Q: What is the target, and where does the binder sit on it?

A: It is an HTH MarR-type domain-containing protein from Actinomycetes. The binder, an antibody Fv, sits against a helix and the neighbouring strands and loops. All structures and outcomes here are computed predictions, with no experiment behind them.

Q: Here is the target sequence: MYKVTAPEETSEDRFFREFGGACAELRQAFARHVGMSAHRVQVLVRLRRGGETSHSDLRQALGVDGASVTRLVKELEAEGLAGRRLDPADNRYTLAALTPAGERLAADLERSHQEYQERLLDGVSTQEREAVLRVLRRVRANVTGQEKS

And here is the starting Fv: VH: EVQLQESGPSLVKPSQTLSLTCSVTGDSVASGAWSWIRKFPGNKLEYMGYIWKGDWTFYHPSLKSRISITRDTSKNQYYLQLNSVTTEDTATYYCAREDFDYWGQGTSVTVSS VL: DIVLTQSPATLSVTPGDSVSLSCRASQSIRSFLHWYQQKSHESPRLLIKYASTLASGIPSRFSGSGSGTDFTLSINSVETEDFGMYFCQQLWTDPSTFGGGTKLEIK

The two are predicted to dock like this:
Amino acid sequence: MYKVTAPEETSEDRFFREFGGACAELRQAFARHVGMSAHRVQVLVRLRRGGETSHSDLRQALGVDGASVTRLVKELEAEGLAGRRLDPADNRYTLAALTPAGERLAADLERSHQEYQERLLDGVSTQEREAVLRVLRRVRANVTGQEKS
Amino acid sequence: EVQLQESGPSLVKPSQTLSLTCSVTGDSVASGAWSWIRKFPGNKLEYMGYIWKGDWTFYHPSLKSRISITRDTSKNQYYLQLNSVTTEDTATYYCAREDFDYWGQGTSVTVSS
Amino acid sequence: DIVLTQSPATLSVTPGDSVSLSCRASQSIRSFLHWYQQKSHESPRLLIKYASTLASGIPSRFSGSGSGTDFTLSINSVETEDFGMYFCQQLWTDPSTFGGGTKLEIK
Repeated sequence: MYKVTAPEETSEDRFFREFGGACAELRQAFARHVGMSAHRVQVLVRLRRGGETSHSDLRQALGVDGASVTRLVKELEAEGLAGRRLDPADNRYTLAALTPAGERLAADLERSHQEYQERLLDGVSTQEREAVLRVLRRVRANVTGQEKS
Repeated sequence: EVQLQESGPSLVKPSQTLSLTCSVTGDSVASGAWSWIRKFPGNKLEYMGYIWKGDWTFYHPSLKSRISITRDTSKNQYYLQLNSVTTEDTATYYCAREDFDYWGQGTSVTVSS
Repeated sequence: DIVLTQSPATLSVTPGDSVSLSCRASQSIRSFLHWYQQKSHESPRLLIKYASTLASGIPSRFSGSGSGTDFTLSINSVETEDFGMYFCQQLWTDPSTFGGGTKLEIK
């Protein structure tokens, strides 16, 4: 008696499995490449771009909980990459800013990210990149039910 | 064009406060980071700390209880104050700009009774 | 604190020789390392920034290499004005730290 075999994966199932896998791998790859968590990278880059920022504003900008922001900023401070102080105008708020060392690290991370993306796209033609962009825009439009120009 | 120059006493007695001034031309102390570094007898260099935009400061942990770095943007100067000095604070003191491409000439300070 | 260990402590050479000076960091500092020359009674002179970039006005006989923990300053064909002290500095984290120096002296 023959055993029941699993159904063959459809081409649609395979497409979305590969798509989801690539997205997940990309989100993790840069963090692993530089040896730090994605949230830590985001805090460094946000502080470089935004300057002196409250913990509350960091929480809102990054979409993380307040305890996570406080812990990340304290870790950066212990490493000499950020400073913390009470807002002199309103002692209810704690401000964070990058030190010169933190500024240098954040700039290097942004440059490294650009170089890393260029390597990941090695062997991917301009035509192929544009084709993928068209597909992604179409899929997004199908999700929202909105037409695209 | 950027120039930094240290000024202050060359001799300070133990337990007193060392006060130095860095005068800057060709750039503004209101922006960027401005550092103090010292070189001990025997050629050991120590990064003491800096003042950064918004009057943020960093101090070397071994000096944190005794050091203060401040600035006066109207005079385009920044200052080192080191309290409770001992003979171990005898060194040549330098001011330097971020990127460390511009240093002052250095001022020799001896701590001695 | 990140410790920078420079070797050798003293290097005796004849003008015209090519030399290499080592700076080793106690943990990775990526490429955040500067090299300086300091002669007696002078302030430090920036030679190399970020491990490998030649500073403005520095002769091309100077070069830097390395990343992570191991860094090298090279001088091709040492000239008489090159004798003096050489320091490395890490700019990776606060406090910034310096190596103990290498004295380049005439043999």

How do they meet?

A: Binder residues carry HC or LC, for heavy or light chain, and are numbered sequentially along each chain. HC Tyr50 and HC Trp52 rest on target Pro100, while HC Trp56 covers the strands. HC Glu98 forms a salt bridge with target Arg104, as LC Arg30 does with target Asp108. This design is the first template, meaning the best so far, on which each candidate is built.

Q: Is it correct that HC Y50F/E98F outperforms the template?

A: No, it is predicted to underperform. HC Tyr50 loses its hydroxyl, HC Glu98 loses the charge that pairs with target Arg104, and the candidate cannot be placed reliably. The lost salt bridge is a plausible cause, though neither swap is isolated.

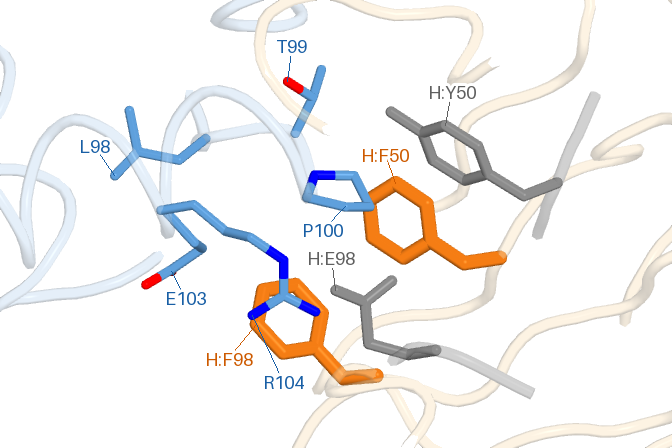
HC Y50F/E98F, with old side chains gray, new ones orange, and target residues, including Pro100 and Arg104, blue. Only one of the repeated predictions is pictured each time, with dashes for its possible hydrogen bonds; the discussion ignores those that don't recur across predictions.

Q: For LC W92L/S96V, what is the direction of any change?

A: Upward: predicted binding improves, and this becomes the template. LC Trp92 lies against target Leu105, whereas the smaller leucine only grazes target Leu81, Ala101 and Leu105. LC Ser96 has no steady contact, and valine just reaches target Arg104. LC Arg30 now settles against target Leu105, so removing bulk may help a neighbour fit.

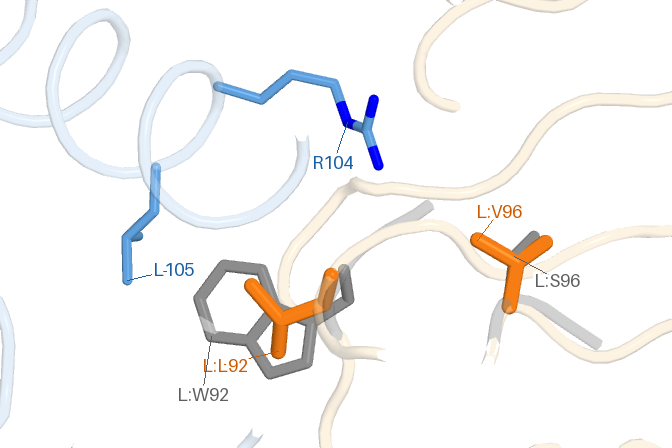
LC W92L/S96V beside target Arg104 and Leu105.

Q: Does HC E98D/D101E with LC R30Y/F32V impair binding?

A: Yes, predicted binding is impaired. In the template, LC Arg30 hydrogen-bonds to the backbone of target Val34, LC Phe32 covers target Arg104, Leu105 and Asp108, and HC Glu98 pairs with Arg104. HC Asp101 has no steady partner. No dependable arrangement emerges for the candidate, and the four swaps cannot be separated here.

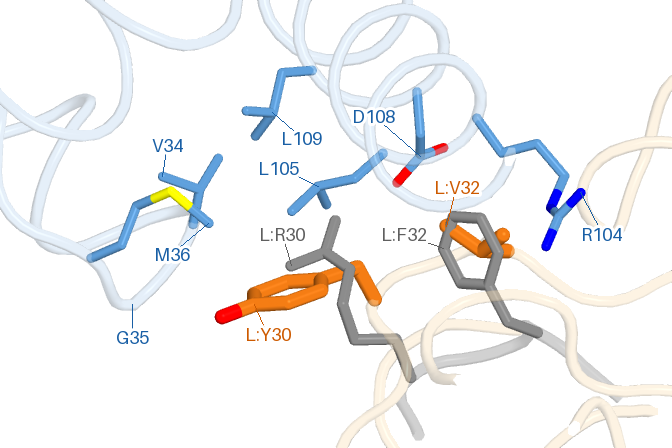
LC R30Y/F32V near target Val34, Arg104, Leu105 and Asp108.

Q: Which direction does binding move with LC F32M/L91H?

A: Sharply downward in the prediction, with no clear binding position. LC Phe32 and LC Leu91 both press against target Arg104, and the leucine's backbone hydrogen-bonds to it. A flexible methionine and a polar histidine may enclose that arginine less well.

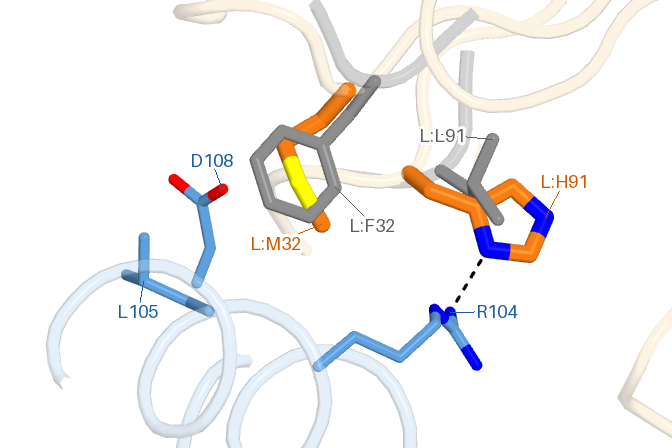
LC F32M/L91H with target Arg104, Leu105 and Asp108.

Q: Is binding better after LC L91N alone, or not?

A: Not better; it is predicted to be worse, and its placement is uncertain. Asparagine could in principle keep the backbone hydrogen bond, which suggests that leucine's nonpolar contact with target Arg104 matters too.

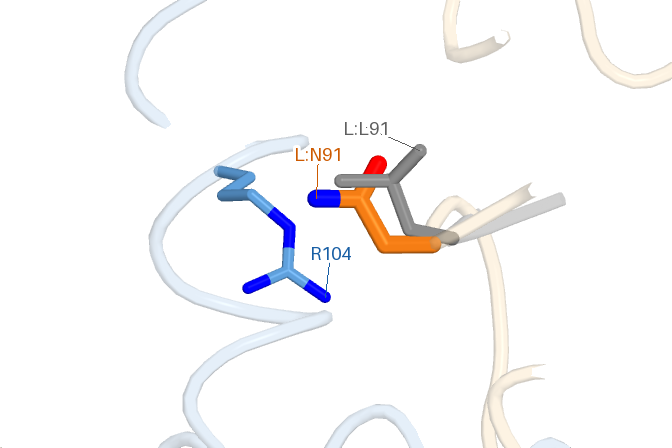
LC L91N beside target Arg104.

Q: Does HC E98D alone outperform the template?

A: No, predicted performance is on par, so the template stays. The shorter aspartate gives up contact with target Pro100 but keeps the salt bridge to target Arg104. Charge seems to matter more than reach.

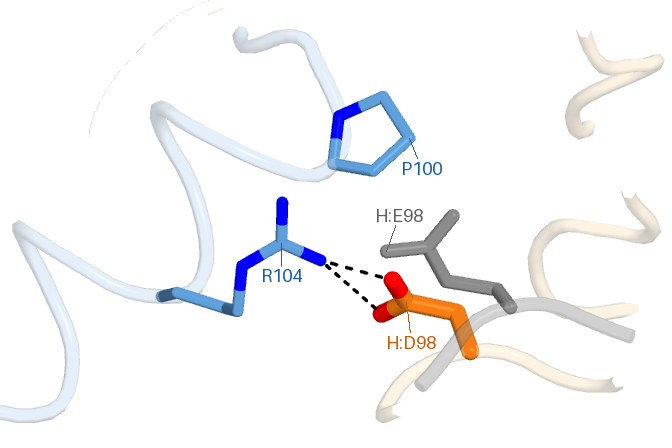
HC E98D with target Pro100 and Arg104.

Q: For HC W52D/E98D with LC F32V/D94N, which way does any change go?

A: Upward: modelled binding improves, and all four swaps enter the template. HC Asp52 keeps tryptophan's contact with target Pro100 but loses Glu103, and HC Asp98 still pairs with target Arg104. LC Val32 holds target Arg104 and Asp108 while releasing Leu105. LC Asn94 brushes only target Ala101, whereas aspartate also comes near target Glu79, Gly80 and Thr99, so neutralising it may ease repulsion from Glu79.

Elsewhere, LC Tyr50 gains contact with target Ala107, HC Ala33 eases off target Pro100, and hydrogen bonds from HC Gly54 to target Arg85 and HC Trp56 to target Glu52 disappear. These contacts do not clearly explain the gain, and no single swap earns the credit.

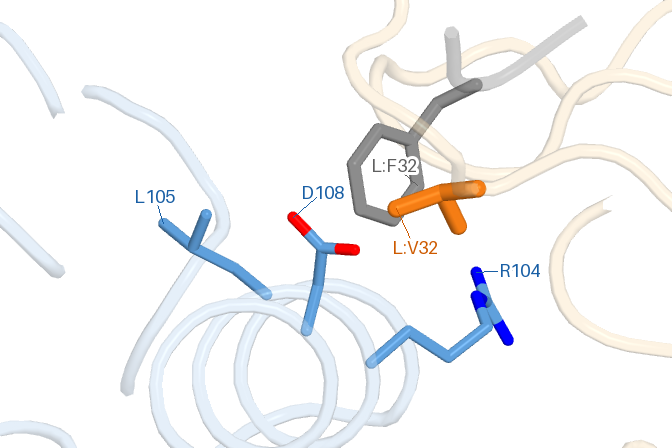
LC F32V against target Arg104, Leu105 and Asp108.

Q: Does HC A33V with LC V32Q impair binding?

A: Yes, severely in the prediction, leaving no trustworthy fit. HC Ala33 skims target Pro100, so valine could crowd it. Glutamine brings a longer, polar side chain where LC Val32 meets target Arg104 and Asp108. Either could be responsible.

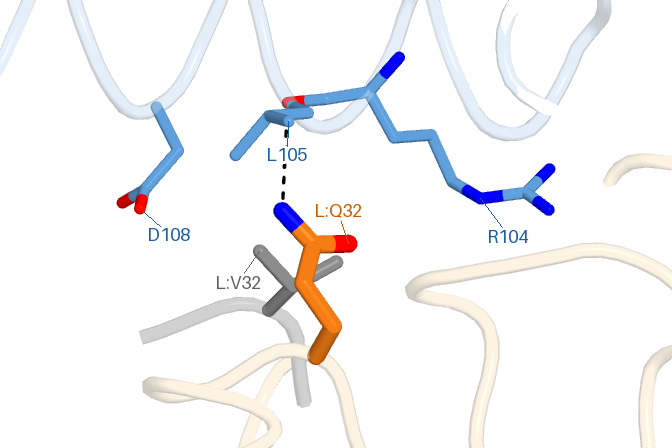
LC V32Q with target Arg104, Leu105 and Asp108.

Q: Which direction does binding move with HC D52Y and LC S31E?

A: Downward, as computed. HC Tyr52 keeps the contact with target Pro100, adding Thr99 and a hydrogen bond to the Leu98 backbone. LC Ser31 lightly touches target Asp108 and Arg111; glutamate forms a salt bridge with Arg111 but lies close to target Asp108 and Glu115. Repulsion between these acids may outweigh the added contacts, though the tyrosine cannot be cleared.

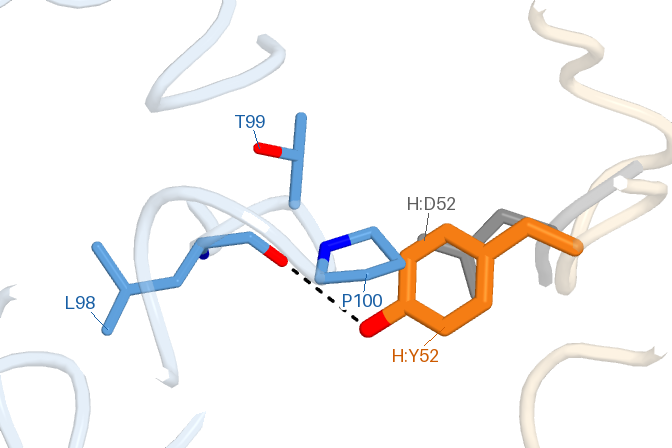
HC D52Y beside target Leu98, Thr99 and Pro100.

Q: Is binding better after LC R30Y alone, or not?

A: It is predicted to be far worse, with no settled placement. In this template, LC Arg30 hydrogen-bonds to the target Val34 backbone and forms a salt bridge with target Asp108. Tyrosine offers bulk but no positive charge, which probably explains the loss.

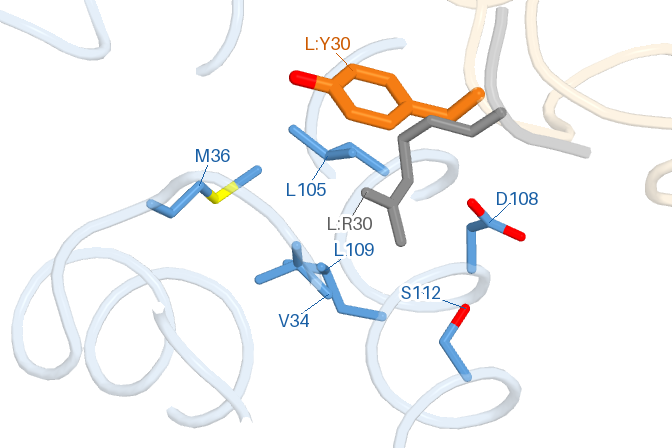
LC R30Y near target Val34, Leu105 and Asp108.

Q: Is it correct that LC R30N outperforms the template?

A: No, it underperforms by a wide margin in the prediction, and its position is unresolved. Asparagine can donate hydrogen bonds but is short and neutral. Both replacements suggest that spanning target Val34 and Asp108 takes arginine's reach and charge.

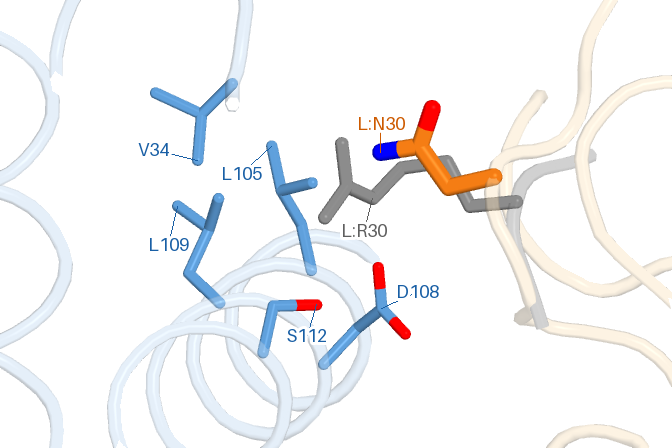
LC R30N near target Val34, Leu105 and Asp108.

Q: For LC P95L, what is the direction of any change?

A: Upward: expected binding improves, and the swap joins the template. Neither proline nor leucine steadily touches the target, but neighbouring LC Asn94 gains a hydrogen bond to the backbone of target Gly80. Removing proline's rigid ring may let the loop adjust.

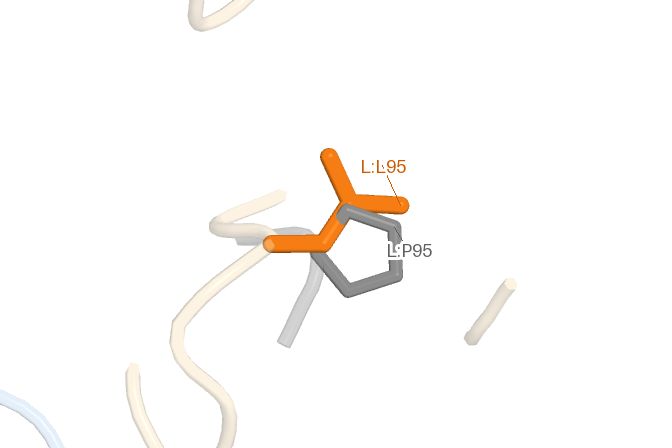
LC P95L, with no target residue close enough to draw.

Q: Does HC A33L with LC V32I/T53N/L91P impair binding?

A: Yes, predicted binding is greatly impaired, and no reliable complex emerges. In the template, HC Ala33 grazes target Pro100, LC Thr53 grazes target Arg111, and LC Val32 and LC Leu91 flank target Arg104. Proline may distort the backbone that hydrogen-bonds to Arg104, but the other swaps could contribute.

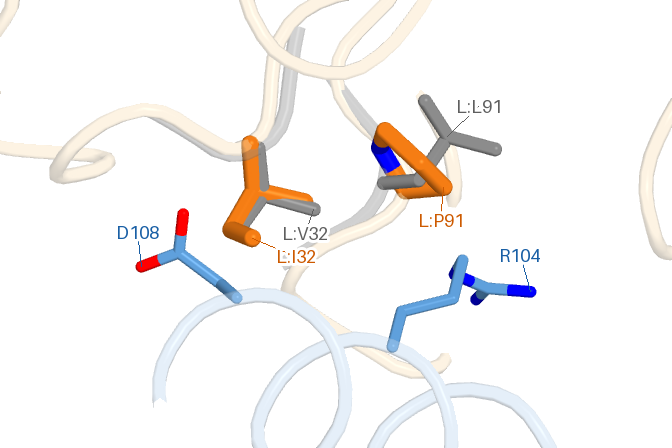
LC V32I/L91P laid onto the template's pose, with target Arg104 and Asp108.

Q: Which direction does binding move with HC K53I?

A: Steeply downward, as modelled, with no convincing placement. HC Lys53 hydrogen-bonds to the backbone of target Leu98. Isoleucine's side chain cannot, so the swap probably removes an anchor.

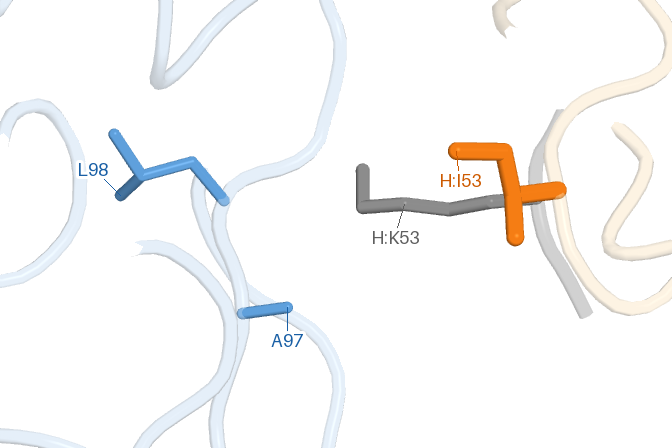
HC K53I beside target Ala97 and Leu98.

Q: Which design comes out best overall?

A: The one carrying HC W52D/E98D and LC F32V/W92L/D94N/P95L/S96V. It is predicted to bind far better than the start, with moderate confidence in its interface. Its sequence is: VH: EVQLQESGPSLVKPSQTLSLTCSVTGDSVASGAWSWIRKFPGNKLEYMGYIDKGDWTFYHPSLKSRISITRDTSKNQYYLQLNSVTTEDTATYYCARDDFDYWGQGTSVTVSS VL: DIVLTQSPATLSVTPGDSVSLSCRASQSIRSVLHWYQQKSHESPRLLIKYASTLASGIPSRFSGSGSGTDFTLSINSVETEDFGMYFCQQLLTNLVTFGGGTKLEIK

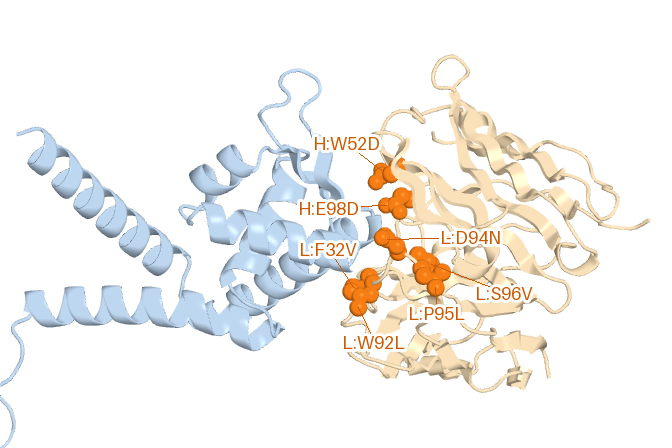
The final complex, with the target pale blue, the binder pale orange, and side chains that differ from the start as orange spheres.

Q: What does this target want from a binder?

A: The predictions favor surrounding target Arg104 with an acid at HC 98, leucine at LC 91, a nonpolar residue such as valine at LC 32, and the ring of LC Tyr50. They favor long, basic hydrogen-bond donors on either side: LC Arg30 for target Val34 and HC Lys53 for target Leu98. HC Tyr50 and HC Asp52 meet target Pro100, while HC Trp56, never swapped, covers the strands.

In the LC 92–96 loop, they favor Leu92 together with Val96, and Leu95 beside an Asn94 that reaches target Gly80. They argue against replacing either basic anchor with a neutral residue or making LC 91 polar. Less certainly, since these swaps come in combination, they disfavor extra bulk at HC 33, glutamine at LC 32 and an acid at LC 31.